A nanobody against a putative pterin-4-alpha-carbinolamine dehydratase

A phenylalanine on a strand, next to a helix, was the landmark of this site on a putative pterin-4-alpha-carbinolamine dehydratase from Gordonia. Every structure and outcome here was computed, with no measured affinity behind it.

Target: MDTSESVTEIRWRETSDGLIATFATGSMVRGLDFVTRVVAAAEAANHHPDIDFRYPEVRLTLITHDAENAVTDKDHALAREISGIAGEMTID

Starting nanobody: DVQLVESGGGLVQPGGSLRLSCAASGDTSNIIEMGWYRQAPGKQRELVATILLNDFKAYADSVKGRFTISRDNAKNTVYLQMNSLRPEDTAVYYCNAFTLASDHSLKFYWGQGTLVTVSS

Predicted complex (target, then binder):
């Protein structure tokens, strides 16, 4: 059993609007460092979140529009990668 | 919208130096971060260096101590000073910019790229 994947999935809420997570980056500098890494991962995966960037936090939304706006394996895979980035940066 | 134009690429011997420039134009007042990525043939585009409005800078591990990112005080041009160049630094270097819209959406823009070749 891979408990690290379970923790990663708990951070993200699956809703009718997609996989949604909020990251408490706390500052502009940490927020931009985080989204810079997220964008790099999204480019490598050719799958991109919507990014709502605010001073204390970043909200990410993952959904696959080509699949009738449903959450797919692409969304889950990128969500796990992003959760990994947040863990490396010690972001709640 | 923001337009980015890179310059300064070329052929250089190992151990040499180059300075890249990226001039931003258009709606530049909303830029909150600029940076450099690179892409070698057959590889994914990778982050090289970034600089924020408050001059916070970050570098990929592979270039720390050799590359320096800097910005003109006018905030329209960023530079990448590349020293002690190695053959593995050969790539197309792309400038990018992040803008923050009033609706909090983050957008990003790319330049056309400038080729850096390090070989004897």
């Amino acid at each position: 059993m891979d408990t690290s994947e379970s923790v990663t999935e708990i951070r993200w809420r699956e809703t009718s609007d997609g996989l949604i997570a909020t990251f408490a980056t706390g500052s502009m500098v940490r927020g931009l460092d985080f989204v810079t890494r997220v964008v790099a991962a999204a480019e490598a995966a050719n799958h991109h979140p919507d990014i709502d960037f605010r001073y204390p936090e970043v909200r990410l939304t993952l959904i696959t529009h080509d699949a009738e706006n449903a959450v797919t394996d692409k969304d889950h895979a990128l969500a796990r990668e992003i959760s990994g980035i947040a863990g490396e940066m010690t972001i709640d | 919208d923001v337009q980015l134009v890179e310059s300064g690429g070329g052929l250089v011997q190992p151990g040499g130096s180059l300075r890249l420039s990226c001039a931003a134009s258009g709606d530049t007042s909303n830029i909150i971060e600029m940076g450099w990525y690179r892409q070698a043939p057959g590889k994914q585009r990778e982050l090289v260096a970034t600089i924020l409005l408050n001059d916070f800078k970050a570098y990929a591990d592979s270039v720390k101590g050799r590359f320096t990112i800097s910005r003109d005080n006018a905030k329209n041009t960023v530079y990448l000073q590349m020293n002690s160049l190695r053959p593995e630094d050969t790539a197309v270097y792309y400038c990018n910019a992040f803008t923050l819209a009033s609706d909090h959406s983050l957008k990003f823009y790319w330049g056309q790229g400038t080729l850096v070749t390090v070989s004897s």

Numbering runs sequentially along each chain, without an antibody scheme. Initially, the binder's CDR3 loop paired backbones with the target's strand at Ile51 and Phe53, while all three CDRs touched the helix between Val29 and Val39.

1. With I32L/E33I/A58I in place, the binder was predicted to outperform the starting design. Binder residue 32 kept the target's Leu32 but left Phe53. Ile33 traded glutamate's hydrogen bond to target Thr36 for packing on target Leu32, and Ile58 reached target Asp33 and Thr36, which alanine had not. Broader nonpolar coverage of the helix probably helped, and all three replacements were carried forward.

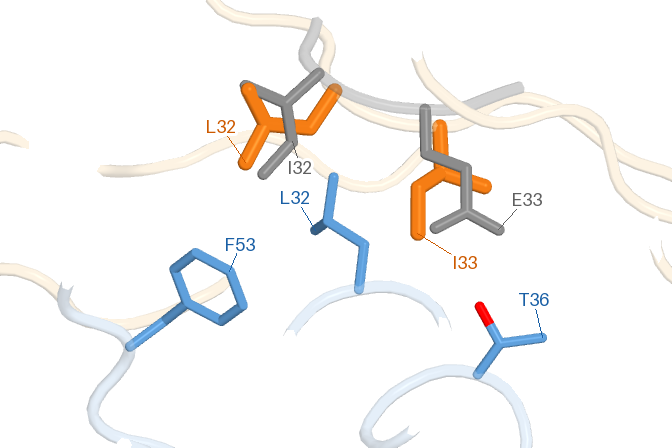
I32L/E33I near target Leu32, Thr36 and Phe53, with old side chains gray, new ones orange and target residues blue. Here and below, any dashes link polar atoms that lie close in one sampled model; the text counts only contacts that most of the models share.

2. Should the binder carry H104Y/F108W, its affinity was expected to fall steeply. Binder His104 had paired backbones with target Phe53 and both hydrogen-bonded to and packed against Arg54, while binder Phe108 had covered target Val39. The variant found no reliable placement, and either larger ring might have been responsible.

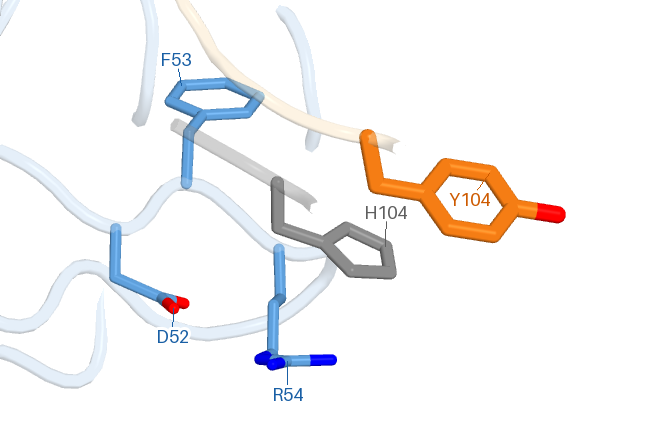
H104Y, overlaid on the earlier pose, near target Asp52, Phe53 and Arg54.

3. The predicted effect of L52A/H104G on binding was unfavorable. Binder Leu52 had rested on target Leu32 and Asp33, whereas alanine only grazed Leu32. Gly104 preserved the backbone bond to target Phe53 but lost histidine's contacts with Arg54, which instead formed a backbone hydrogen bond with binder Asp103. Trimming these side chains apparently cost useful contact.

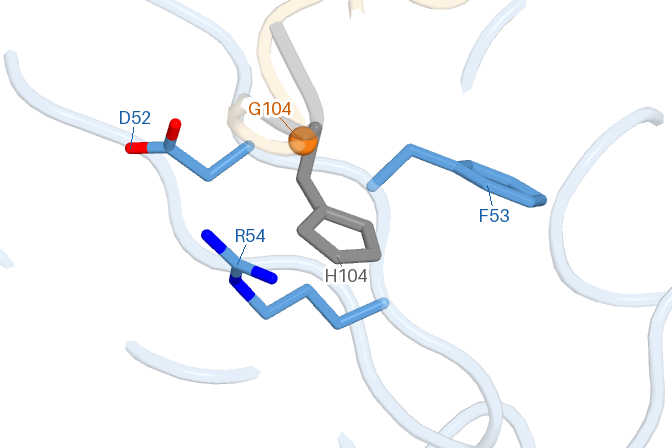
H104G near target Asp52, Phe53 and Arg54.

4. With L52P/T99K in place, the binder was predicted to beat the best design so far. Binder Pro52 retained target Leu32 and released Asp33, and neither residue at 99 touched the target consistently. The contacts did not explain the gain, though proline may have stiffened CDR2. Both replacements were kept.

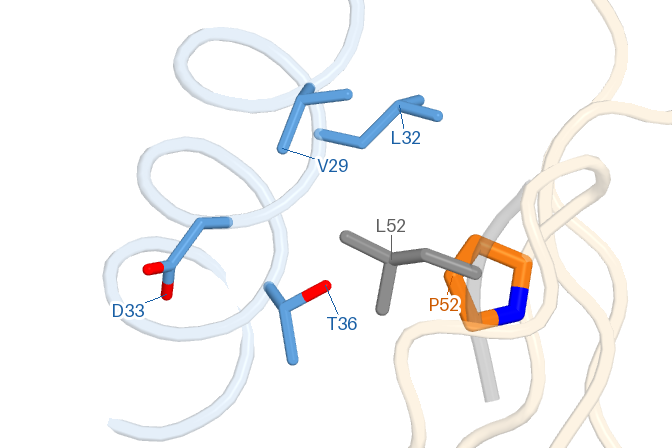
L52P near target Val29, Leu32, Asp33 and Thr36.

5. For a binder carrying F98V/L100F, a large drop in affinity was expected. Binder Phe98 had lain against target Val35 and Val39, but valine made no lasting contact. Phe100 met target Phe53 as leucine had. Lost helix coverage or a poorly accommodated ring could have accounted for the drop.

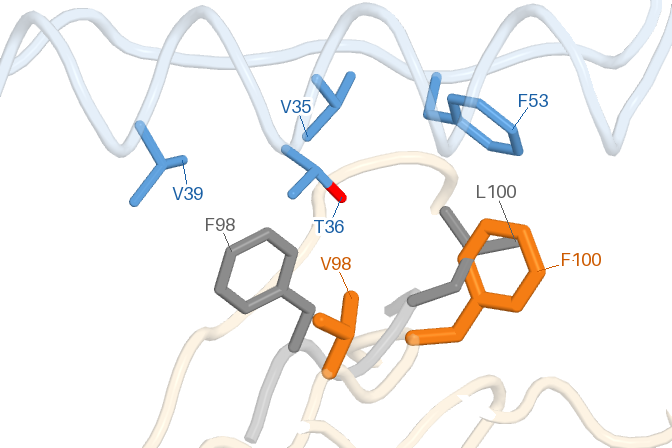
F98V/L100F near target Val35, Thr36, Val39 and Phe53.

6. F98W/H104L/F108L was computed to be strongly unfavorable for binding, and no dependable complex emerged. The binder's two phenylalanines had together covered target Val35, Val39 and Ile51. Leucine also could not supply His104's side-chain hydrogen bonding near target Arg54, though the three changes could not be separated.

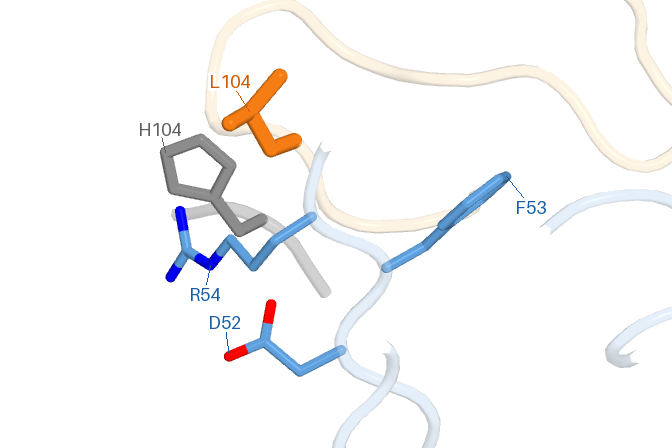
H104L near target Asp52, Phe53 and Arg54.

7. With L32Y/T50I in place, the binder was predicted to fall far short of the best design so far. Binder Leu32 had by now been touching both target Leu32 and Phe53, and binder Thr50 sat against target Thr36. Both replacements added bulk, perhaps too much, and the binder's position became uncertain.

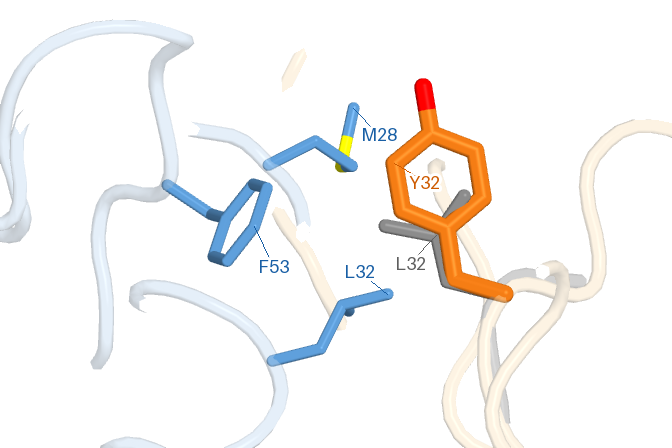
L32Y, overlaid on the earlier pose, near target Met28, Leu32 and Phe53.

8. Should the binder carry H104R/L106I, its affinity was expected to decline sharply. Binder Leu106 had nestled among target Val35, Ile51 and Phe53, pairing backbones with Ile51. No trustworthy pose remained. Arginine at 104 would have brought positive charge beside target Arg54, a plausible source of repulsion.

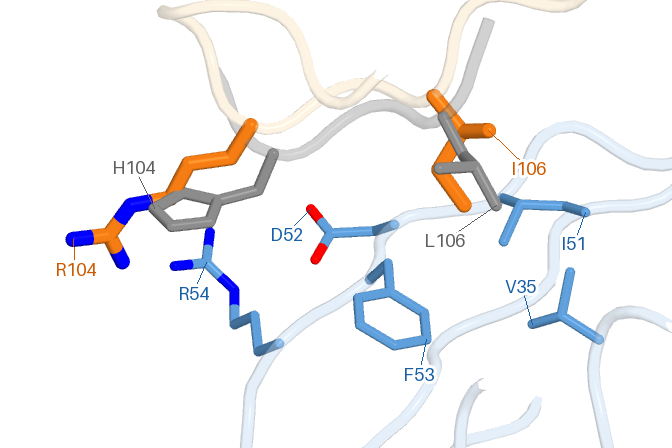
H104R/L106I, overlaid on the earlier pose, near target Val35, Ile51, Phe53 and Arg54.

9. The modelled effect of D55G/F98I on binding was favorable. Binder Gly55 brushed target Val29, where aspartate had made no regular contact, and Ile98 touched target Val35 and Val39 more lightly than phenylalanine. Such faint contacts hardly explained the gain, although glycine might have eased the CDR2 turn. Both replacements were carried forward.

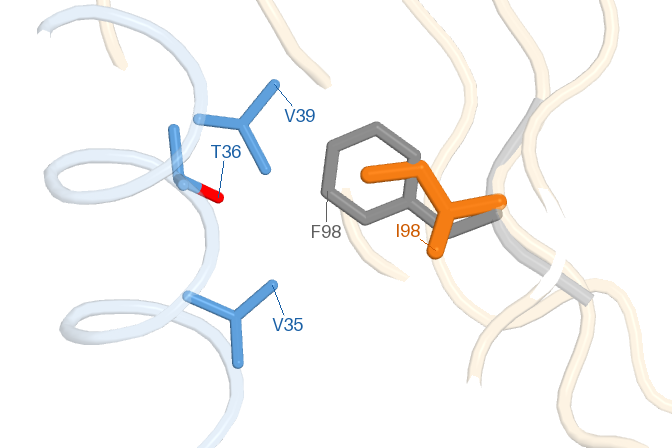
F98I near target Val35, Thr36 and Val39.

10. With H104R/L106Y in place, the binder was predicted to do far worse than the best design so far. Both of the binder's backbone anchors to the target strand were altered, and no convincing arrangement was found. Arg104, shared with trial 8, was a suspect, but tyrosine might also have crowded the space by target Val35 and Ile51.

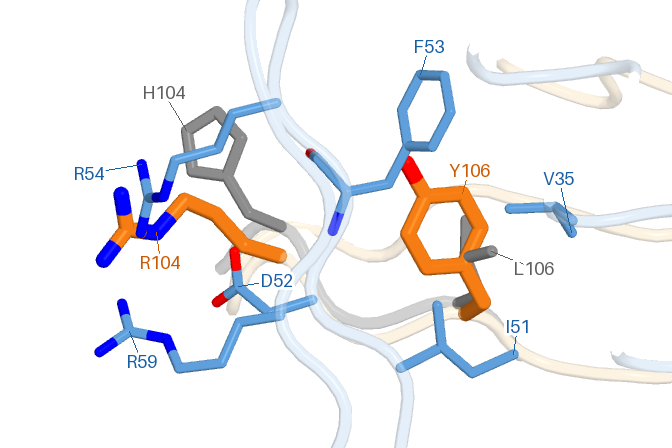
H104R/L106Y, overlaid on the earlier pose, near target Val35, Ile51, Phe53 and Arg54.

11. For a binder carrying P52A/I98F, affinity was expected to fall. Binder Ala52 only skimmed target Leu32 and Thr36, giving up proline's firmer packing on Leu32. The restored Phe98 pressed on target Val39, while binder Phe108 lost Val39 and Ile51, suggesting that the rings competed for space in this variant.

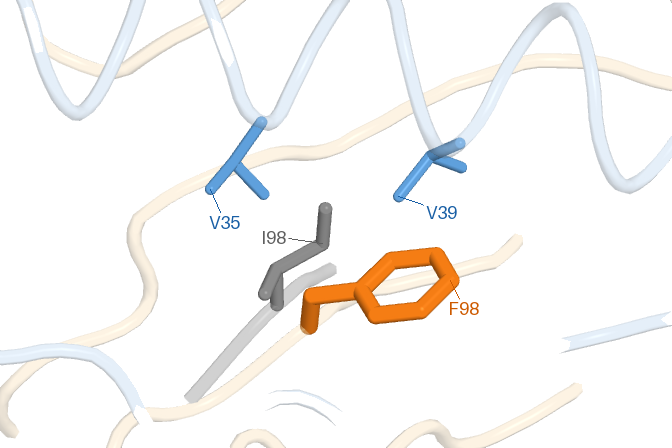
I98F near target Val35 and Val39.

12. G55K/L106F had a strongly unfavorable predicted effect on binding. Binder Lys55 lost glycine's light touch on target Val29. Phe106 kept leucine's packing partners but not its backbone bond to target Ile51. Binder Leu53 and Phe56 gained helix contacts while binder Leu32 left target Phe53, so the larger ring may have shifted the binder out of strand pairing.

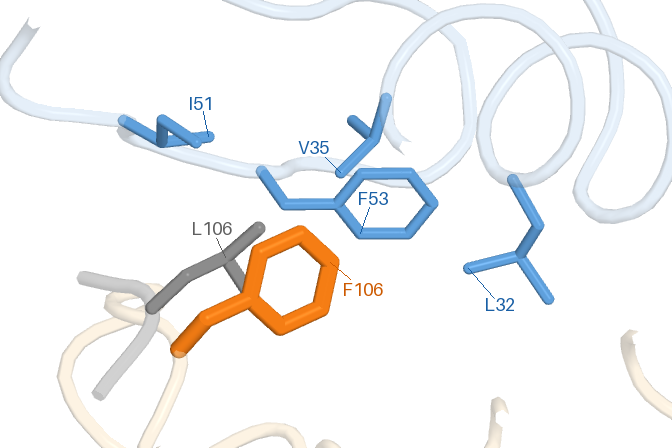
L106F near target Leu32, Val35, Ile51 and Phe53.

13. With L106V/F108L in place, the binder was predicted to roughly match the best design so far, which was retained. Binder Val106 kept its packing and backbone bond with target Ile51 but lost Val35 and Phe53, and Leu108 held only target Val39. In apparent compensation, binder Ile98 settled onto target Val35 and Val39, and binder Tyr37 onto target Ala40.

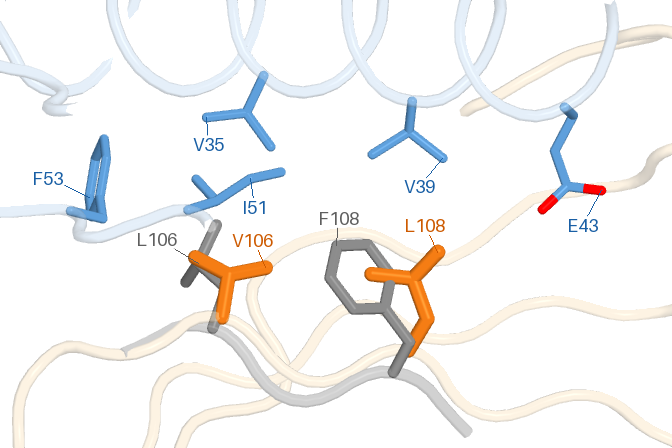
L106V/F108L near target Val35, Val39, Ile51 and Phe53.

14. Should the binder carry T50H/I58K, its affinity was expected to drop. Binder His50 added target Val39 to threonine's contact with Thr36, and binder Ile33 also reached Thr36. However, Lys58 gave up isoleucine's packing there and approached target Arg37, where like charges probably repelled. Binder Gln44 also left target Ala44.

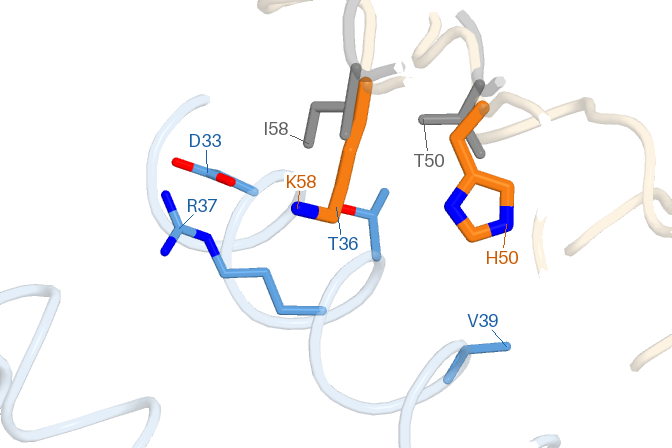
T50H/I58K near target Asp33, Thr36, Arg37 and Val39.

15. G55D/L100N/D103Q was computed to be very unfavorable for binding. Binder Asp55 lost the faint contact with target Val29, and Gln103 skimmed target Asp52 but no longer Arg54. Polar Asn100 abandoned leucine's packing on target Phe53, and binder His104 lost a hydrogen bond to that residue's backbone. A looser hold around Phe53 was a likely contributor.

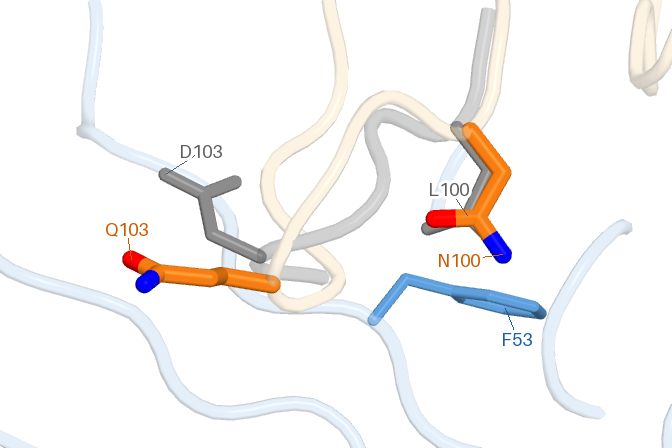
L100N/D103Q near target Phe53.

16. With T50Y/I58V in place, the binder was predicted to trail the best design so far by a wide margin. Binder Tyr50 stayed on target Thr36 and added a hydrogen bond to Asp33, but the shorter Val58 no longer reached Thr36. The new bond seemingly could not offset the lost packing or the ring's bulk.

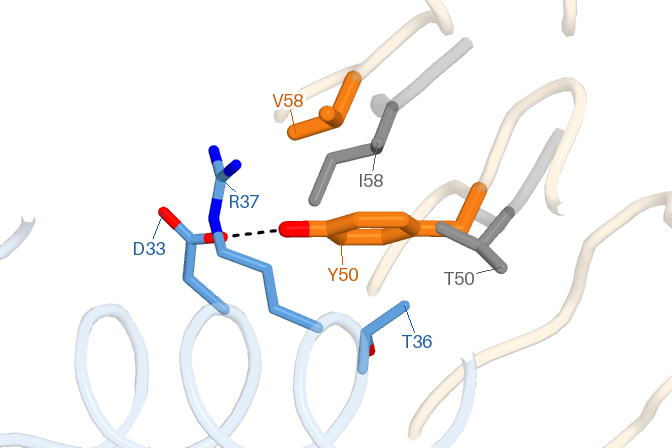
T50Y/I58V near target Asp33, Thr36 and Arg37.

17. For a binder carrying L32F/D103S/H104F, much weaker affinity was expected, and no credible pose was obtained. The replacements altered binder residues that had met target Leu32, Phe53 and Arg54. Phenylalanine at 104 offered a ring without histidine's hydrogen-bonding nitrogens, which was one possible cause.

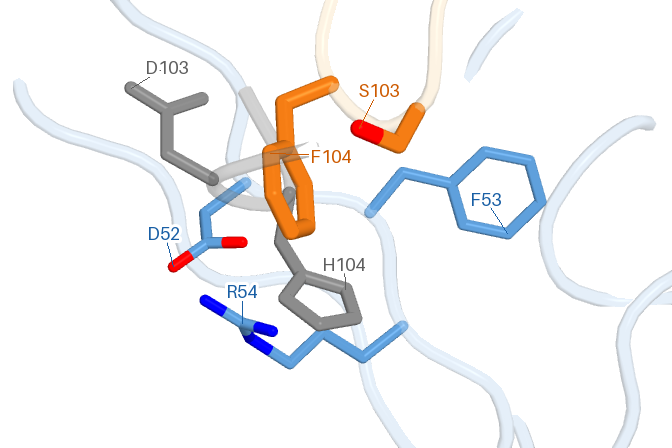
D103S/H104F near target Asp52, Phe53 and Arg54.

18. The predicted effect of L32Y/L100Y on binding was heavily unfavorable. Both binder tyrosines kept the leucines' contacts, with Tyr32 also reaching target Met28. Tyr100 hydrogen-bonded to the backbone of target Phe53 as binder His104 lost such a bond. The added contacts may therefore have come at the expense of a better fit.

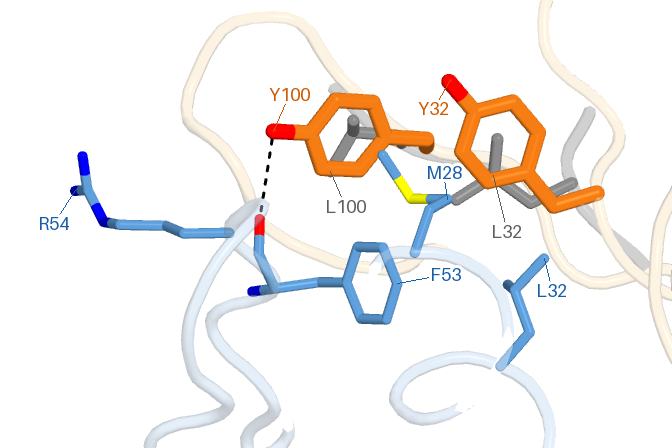
L32Y/L100Y near target Met28, Leu32, Phe53 and Arg54.

The best design overall came from trial 9 and carried I32L/E33I/L52P/D55G/A58I/F98I/T99K. It was predicted to bind far better than the start, with moderate confidence in its interface.

Final nanobody: DVQLVESGGGLVQPGGSLRLSCAASGDTSNILIMGWYRQAPGKQRELVATIPLNGFKIYADSVKGRFTISRDNAKNTVYLQMNSLRPEDTAVYYCNAIKLASDHSLKFYWGQGTLVTVSS

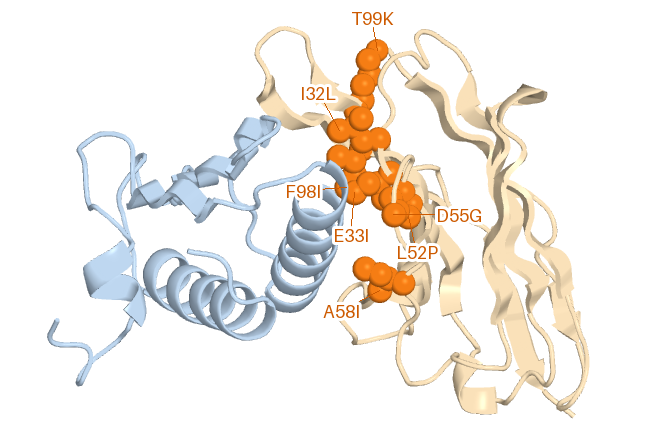
The final complex, with the target pale blue, the binder pale orange and side chains differing from the start as orange spheres.

Along the target's strand, the predictions favored a CDR3 that paired backbones with Ile51 and Phe53. Binder His104, compact and able to hydrogen-bond beside target Arg54, was present in every improved design. Position 106 suited leucine, or valine alongside Leu108, and binder Leu32 and Leu100 supplied nonpolar packing around target Phe53.

Along the helix, the predictions favored modest, mostly nonpolar side chains: binder Ile33 and Pro52 on target Leu32, Thr50 and Ile58 on target Thr36, and Ile98 and Phe108 near target Val39. The binder's framework completed the interface, including a salt bridge from Arg45 to target Glu43.

The predictions argued against replacing binder His104, adding positive charge near target Arg37 or Arg54, using alanine at binder position 52, and putting aromatic rings at 32, 50, 100 or 106. Because the replacements always came in groups, each of these preferences remained an inference.